Reading a nanobody interface, edit by edit

The target is a DksA C4-type domain-containing protein from Bacillales, possibly a single domain of it: MDMNTNEIYSELRKTKQELLQRLEDHNGSPLVKPYILGELKDIESALNKLEKGTFGTCEISGEILPQDLLALIPILKSVEDCQTIRYFFRKT

The starting binder is this nanobody: EVQLVESGGGLVQPGGSLRLSCAASGFTFSDYRMSWVRQAPGKGLEWIGRITLSGGALYNPSLESLVTISRDNSKNTLYLQMNSLRAEDTATYYCARDLFLRAFEAFELMDYWGQGTTVTVSS

Computed backbone of the complex, before any changes:
Amino acid sequence: MDMNTNEIYSELRKTKQELLQRLEDHNGSPLVKPYILGELKDIESALNKLEKGTFGTCEISGEILPQDLLALIPILKSVEDCQTIRYFFRKT
Amino acid sequence: EVQLVESGGGLVQPGGSLRLSCAASGFTFSDYRMSWVRQAPGKGLEWIGRITLSGGALYNPSLESLVTISRDNSKNTLYLQMNSLRAEDTATYYCARDLFLRAFEAFELMDYWGQGTTVTVSS
Repeated sequence: MDMNTNEIYSELRKTKQELLQRLEDHNGSPLVKPYILGELKDIESALNKLEKGTFGTCEISGEILPQDLLALIPILKSVEDCQTIRYFFRKT
Repeated sequence: EVQLVESGGGLVQPGGSLRLSCAASGFTFSDYRMSWVRQAPGKGLEWIGRITLSGGALYNPSLESLVTISRDNSKNTLYLQMNSLRAEDTATYYCARDLFLRAFEAFELMDYWGQGTTVTVSS
């Protein structure tokens, strides 16, 4: 398994704290605020799944999501999200 | 204080290759995703790609075939390898610390930026 869930958990918690600070920033762009709120919602969902042991499954179908994509974008929630991201093909 | 310093820009002929470096200091480099962004003269910002903590990368589909992003956490350095360069790749290239997890660009969530290094592709 290429995925390190401890590192993912740590990254998600740190990113959550930093995004919450950006919401409080008086200089923040109102055009970006919906993206910050969406990221925070998805981060909380991923953190909850990590804590419950359900991380890495499609929220619609229950299928196991590709672990290589989750290592890149741990907030992916569904098979459809993964299909969209493959359009932005990764290189190693 | 967080600092990012790009280097490696310069004049290159069409079809040539160039590797840019970004030296990071003032933060734990290995804990952050990093992005490369460029701005051609008179144009807006264009996101090139993002690299994760473990070294996997996501790319702008229009540039994916031309670039490779890598990092060396032991040297606190981010790299951009560019191949088969064209005149339209003439731009100032920036590295940025990135707070965004999704593939889509949000330049305002790149909280620290370097000063940029200029690449000119000309015969």

The site includes charged and polar helix residues of the target (E11, K14, T15, E18, E39), more hydrophobic ones (V32, Y35, I36, I43, L72, F88), and loop residues such as I73, I75 and R90. Numbering runs sequentially along each chain, without an antibody scheme, and residues below are the binder's unless marked as the target's. Nothing here is measured: the structures and all effects on binding are a model's predictions. Each variant is compared with the parent sequence, the best design so far, and replaces it only by coming out ahead.

Problem: What happens with R33Y in CDR1 and F104L in CDR3?

Solution: The variant is less likely to bind, by the model. In the parent sequence, R33 forms a salt bridge with target E11 and F104 rests against target F88. The variant cannot be placed reliably, so its contacts offer no explanation, and neither edit can be singled out.

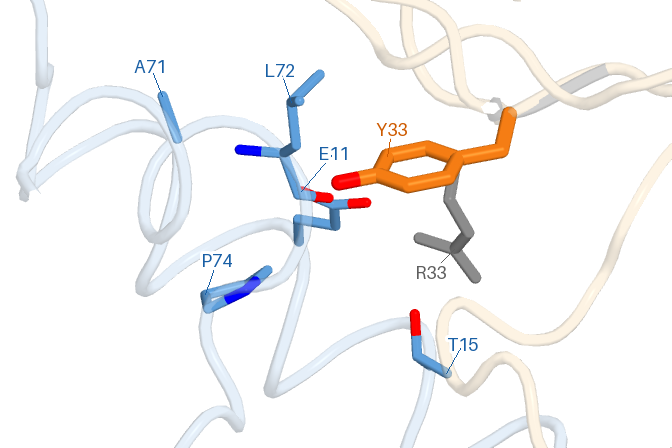
R33Y, overlaid on the parent sequence's pose near target E11, T15 and L72, with the old side chain gray, the new one orange and target residues blue. Each close-up shows one of several predicted models, with close polar atoms joined by dashes; some don't hold up in repeat predictions, and the text doesn't count them.

Problem: How does T52R in CDR2 fare?

Solution: It is predicted to be harmless. Threonine lies against target L72, whereas arginine pairs with target E11, and Y32 eases away from target E18. The gains and losses may cancel.

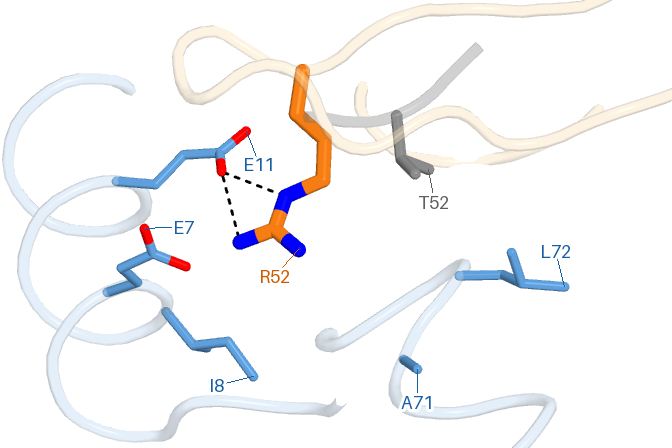
T52R beside target E7, E11 and L72.

Problem: What does G56Y in CDR2 do?

Solution: The variant comes out level in the prediction. Glycine only grazes the target, while tyrosine settles against target M1, L72 and K91. However, L58 loses target I73 and E108 loses target V32, which may offset the added surface.

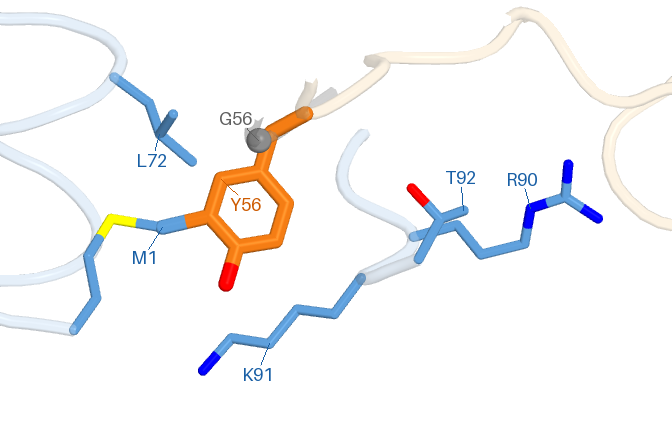
G56Y among target M1, L72 and K91.

Problem: What follows from R33K in CDR1 together with F100V in CDR3?

Solution: Expected binding is about the same. Lysine preserves the salt bridge to target E11. Valine gives up the ring's contact with target Y35 and only brushes target E39, but E108 and L109 take up those partners, perhaps compensating.

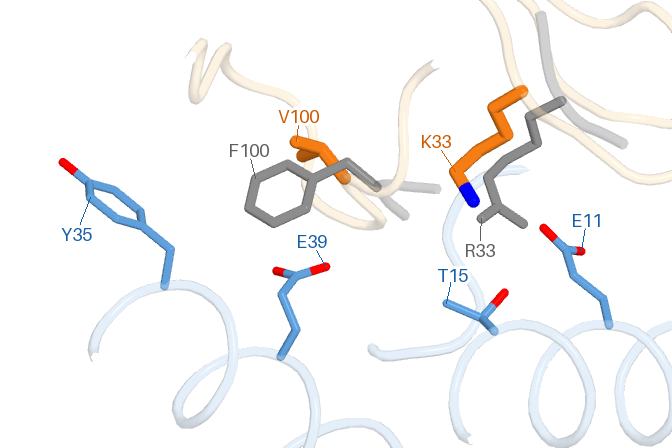
R33K and F100V with target E11, Y35 and E39.

Problem: Where do R102F and E108W, both in CDR3, leave the design?

Solution: It is about as likely to bind, by the model. Position 102 trades salt bridges with target E39 and D42 for a backbone hydrogen bond to the former and hydrophobic contact with target I73, I75, L76 and I85. Position 108 loses a hydrogen bond to target S29 and gains contact with target Y35. Taken together, the polar and aromatic arrangements seem comparable.

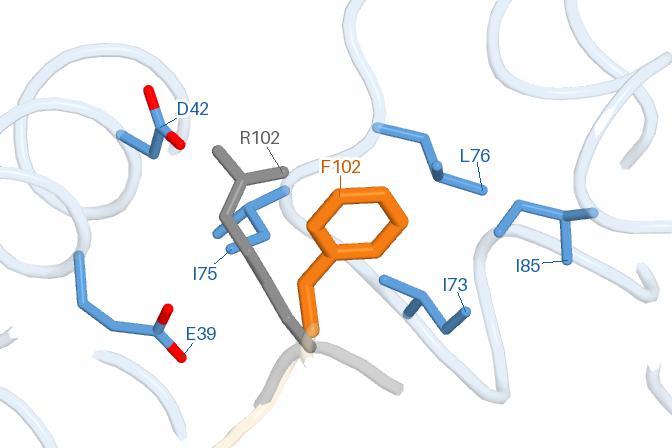
R102F amid target E39, D42, I73, I75 and I85.

Problem: How does the prediction respond to Y32P and R33N in CDR1?

Solution: The pair is predicted to be harmless. The hydrogen bond from Y32 to target E18 and the salt bridge from R33 to target E11 both vanish. Meanwhile S54 bonds to the backbone of target A71, and F100 reaches target L19 and I36. Those CDR1 contacts therefore look replaceable.

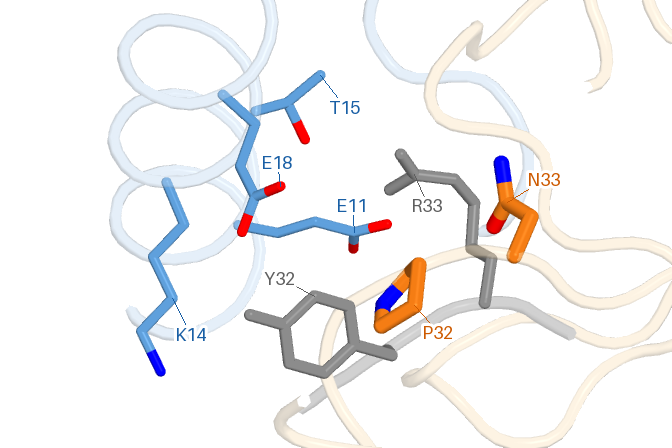
Y32P and R33N facing target E11, K14 and E18.

Problem: What is the effect of L101R in CDR3?

Solution: The variant comes out behind in the prediction. Leucine nestles among target T15, I43 and I75, a largely nonpolar setting that probably suits a charged side chain poorly. That remains an inference, since the model finds no dependable placement for the variant.

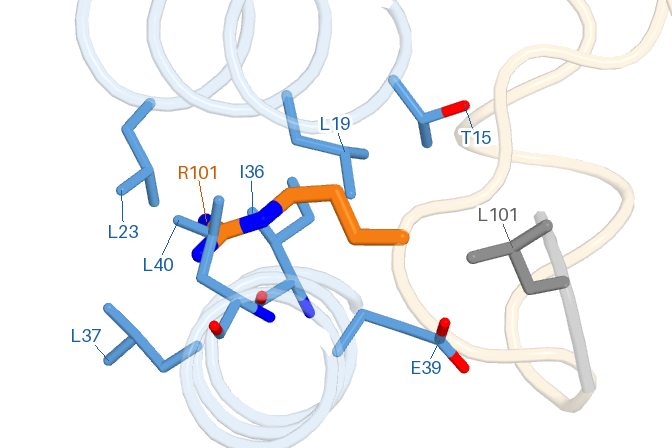
L101R, overlaid on the parent sequence's pose near target T15, L19, I36 and E39.

Problem: What comes of combining S54K in CDR2 with A106S in CDR3?

Solution: This is expected to be a much stronger binder, and it becomes the parent sequence. Neither old residue holds a lasting contact. Now K54 forms a salt bridge with target E7, and S106 meets target Y35. Elsewhere R97 pairs with target E18, while F104 leaves target F88. Positive charge plausibly suits this acidic helix, but the gain belongs to the two edits together.

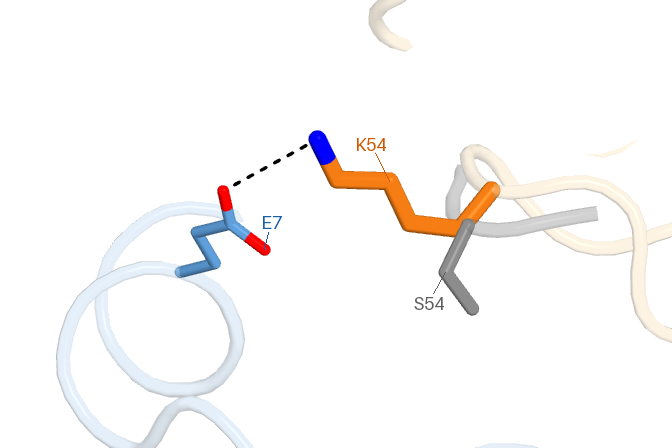
S54K next to target E7.

Problem: How does A103S in CDR3 compare?

Solution: The edit is predicted to be harmful. Alanine's methyl group sits against target F88, whereas serine leaves that ring and merely skims target E39. Neighboring R102 rearranges its contacts, and R97 loses its salt bridge. A hydroxyl probably fits this hydrophobic spot less well.

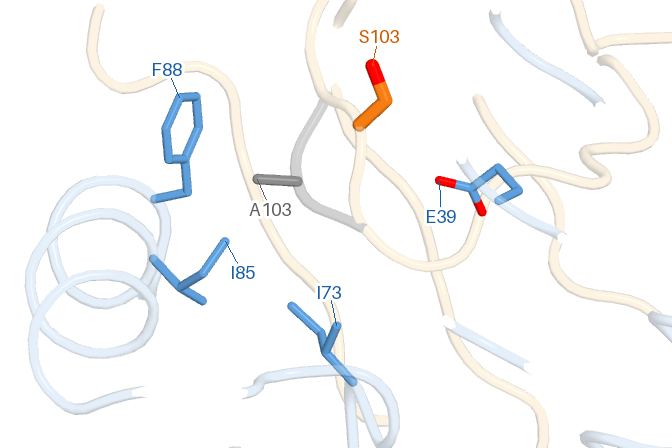
A103S with target E39, I85 and F88.

Problem: What should we expect from L109Y in CDR3?

Solution: The variant falls far behind in the prediction. Leucine fits against target L19, Y35 and I36. Tyrosine keeps target Y35 but exchanges the other two for target V32, and both R97 and L99 lose target E18. The larger, more polar ring may not fit where leucine does.

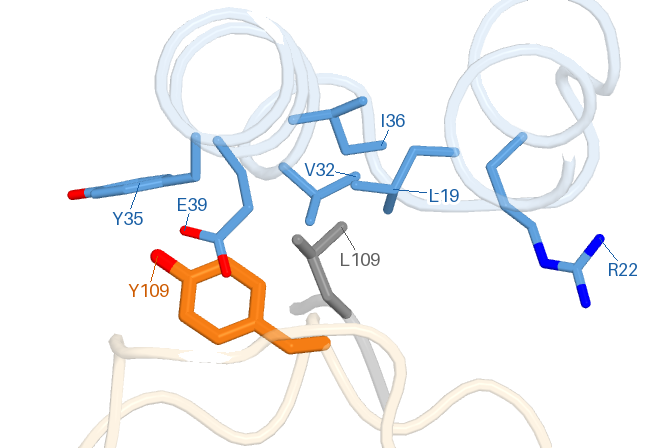
L109Y among target L19, V32, Y35 and I36.

Problem: What do Y32R in CDR1 and L99W in CDR3 do together?

Solution: The design becomes far less likely to bind, by the model. R32 replaces a hydrogen bond to target E18 with a salt bridge, yet W99 loses that glutamate while keeping target L19 and R22. S106 also parts from target Y35. Tryptophan's bulk may disturb the loop, though the edits cannot be judged separately.

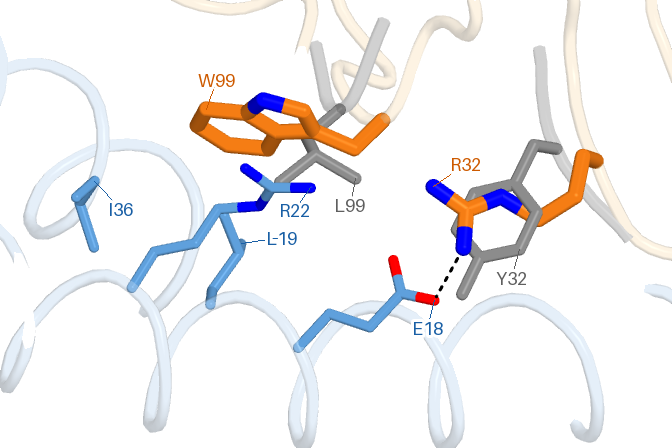
Y32R and L99W near target E18, L19 and R22.

Problem: What happens with F104G in CDR3?

Solution: The edit is predicted to be helpful and is carried forward. In the current parent sequence the phenylalanine has no stable partner, and glycine only brushes target F88. L101 gains contact with target E39, while F100 and R102 give up some of theirs. Removing an idle ring may let the loop settle more comfortably.

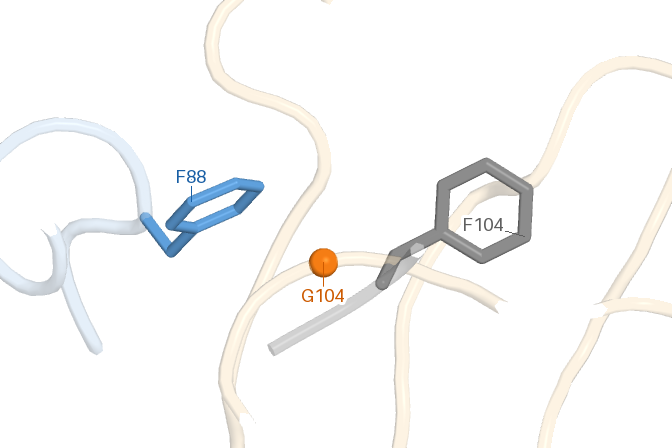
F104G beside target F88.

Problem: How does D111Y in CDR3 fare?

Solution: The variant is expected to be a weaker binder. Aspartate lies against target R22 but close to the like charge of target E18. Tyrosine removes that repulsion and still touches the arginine, yet Y32 loses target E18 and R33 loses its bond to the backbone of target L72. These indirect losses, or the loss of a negative charge near target R22, may outweigh the relief.

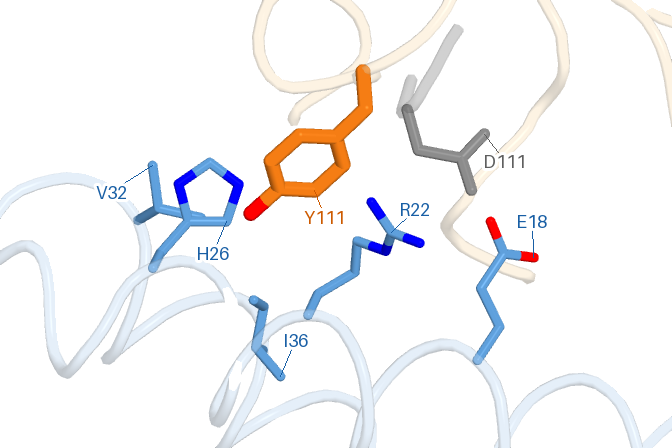
D111Y with target E18 and R22.

Problem: Where does R102G in CDR3 leave the design?

Solution: It comes out ahead in the prediction and becomes the parent sequence. Arginine makes salt bridges with target E39 and D42 and a hydrogen bond to the backbone of target G38. Glycine scarcely reaches target I73 and I75, though L101 gains target P74. The contacts alone do not explain the result; a more flexible backbone may help seat L101.

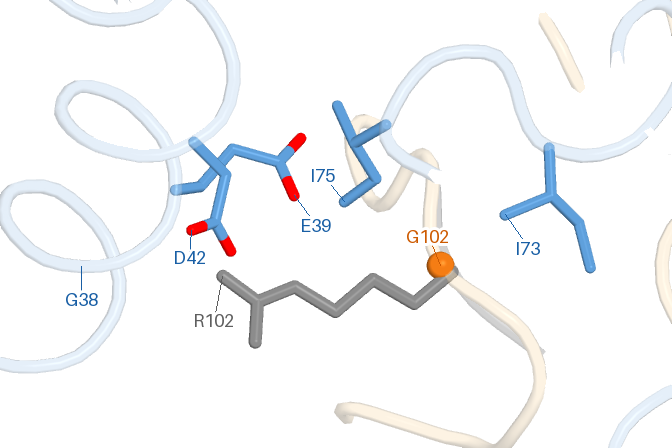
R102G near target E39, D42, I73 and I75.

Problem: What is the effect of A57T in CDR2?

Solution: Predicted binding hardly moves. Alanine and threonine both make only glancing contact with target L72 and the region around target F89, so the added hydroxyl and methyl groups seem to have little to engage.

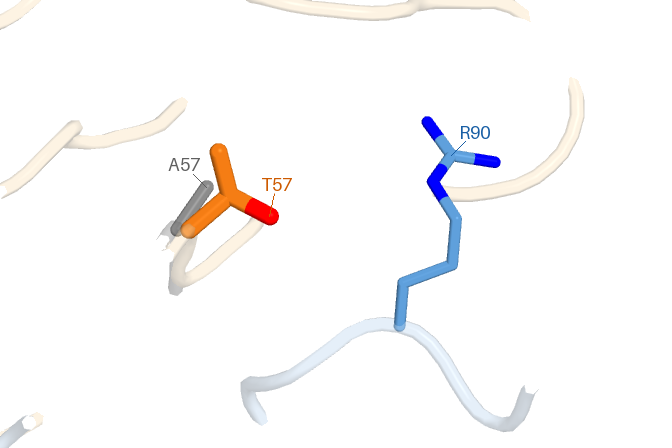
A57T beside target R90.

Problem: What follows from L53R in CDR2?

Solution: The variant is about as likely to bind, by the model. Both side chains lie along target E11, and arginine adds a hydrogen bond to the backbone of target E7. That bond may only repay the cost of displacing water.

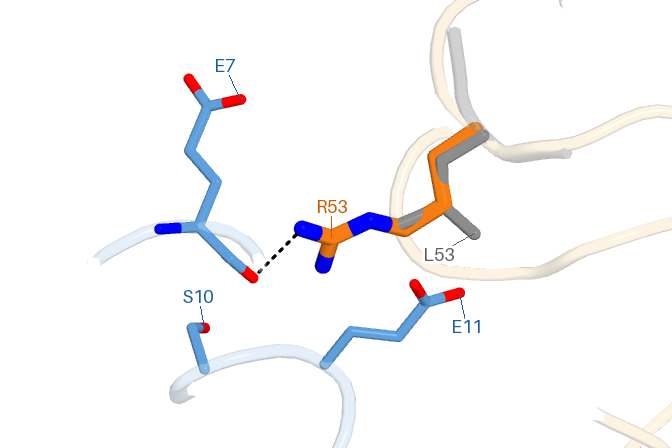
L53R alongside target E7, S10 and E11.

Problem: How does K54V in CDR2 compare?

Solution: The edit is predicted to be harmless. The salt bridge to target E7 disappears, and valine finds no lasting partner. In this background the bridge appears dispensable, which cautions against crediting it for the gain from S54K and A106S.

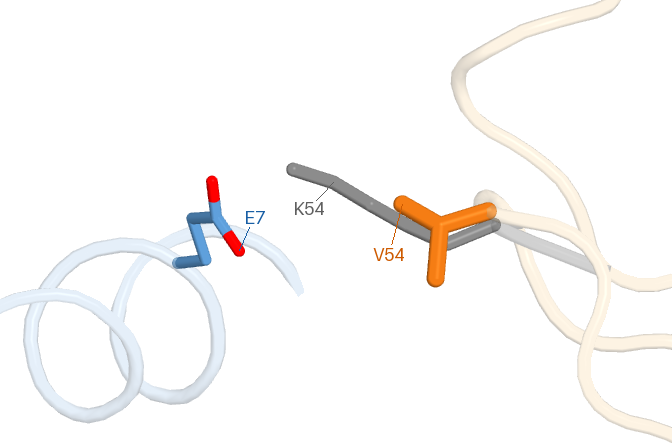
K54V next to target E7.

The best design of the series carries S54K, R102G, F104G and A106S. It comes out far ahead of the start in the prediction, with a confidently modelled interface.

Its sequence is: EVQLVESGGGLVQPGGSLRLSCAASGFTFSDYRMSWVRQAPGKGLEWIGRITLKGGALYNPSLESLVTISRDNSKNTLYLQMNSLRAEDTATYYCARDLFLGAGESFELMDYWGQGTTVTVSS

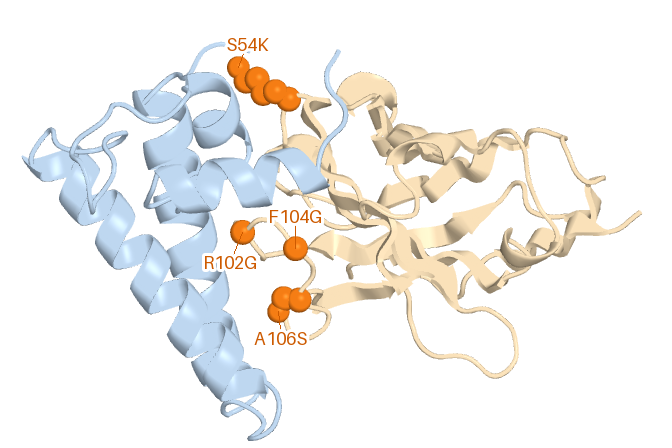
The whole final complex, with the target pale blue, the binder pale orange and side chains that differ from the start as orange spheres.

What, then, does this target want? The predictions favor a hydrophobic core in CDR3: leucine at 101 against target T15, I43, P74 and I75, alanine at 103 against target I85 and F88, and leucine at 109 against target Y35 and I36. Leucine at 99, against target E18 and L19, probably belongs with them, though it is changed only alongside another edit. Between the core residues, the predictions prefer glycine to the original large side chains at 102 and 104.

Around that core, L58 and framework residues W47 and P61 cover target F88 in the model. D31, R33, K54 and R97 form salt bridges with target K14, E11, E7 and E18, respectively, although those at 33 and 54 look replaceable. The predictions favor S54K and A106S as a pair, favor aspartate over tyrosine at 111, and give little reward for the other CDR2 edits. They argue against arginine at 101, serine at 103, tyrosine at 109, and Y32R combined with L99W. Above all, they favor preserving the fit of the nonpolar CDR3 side chains.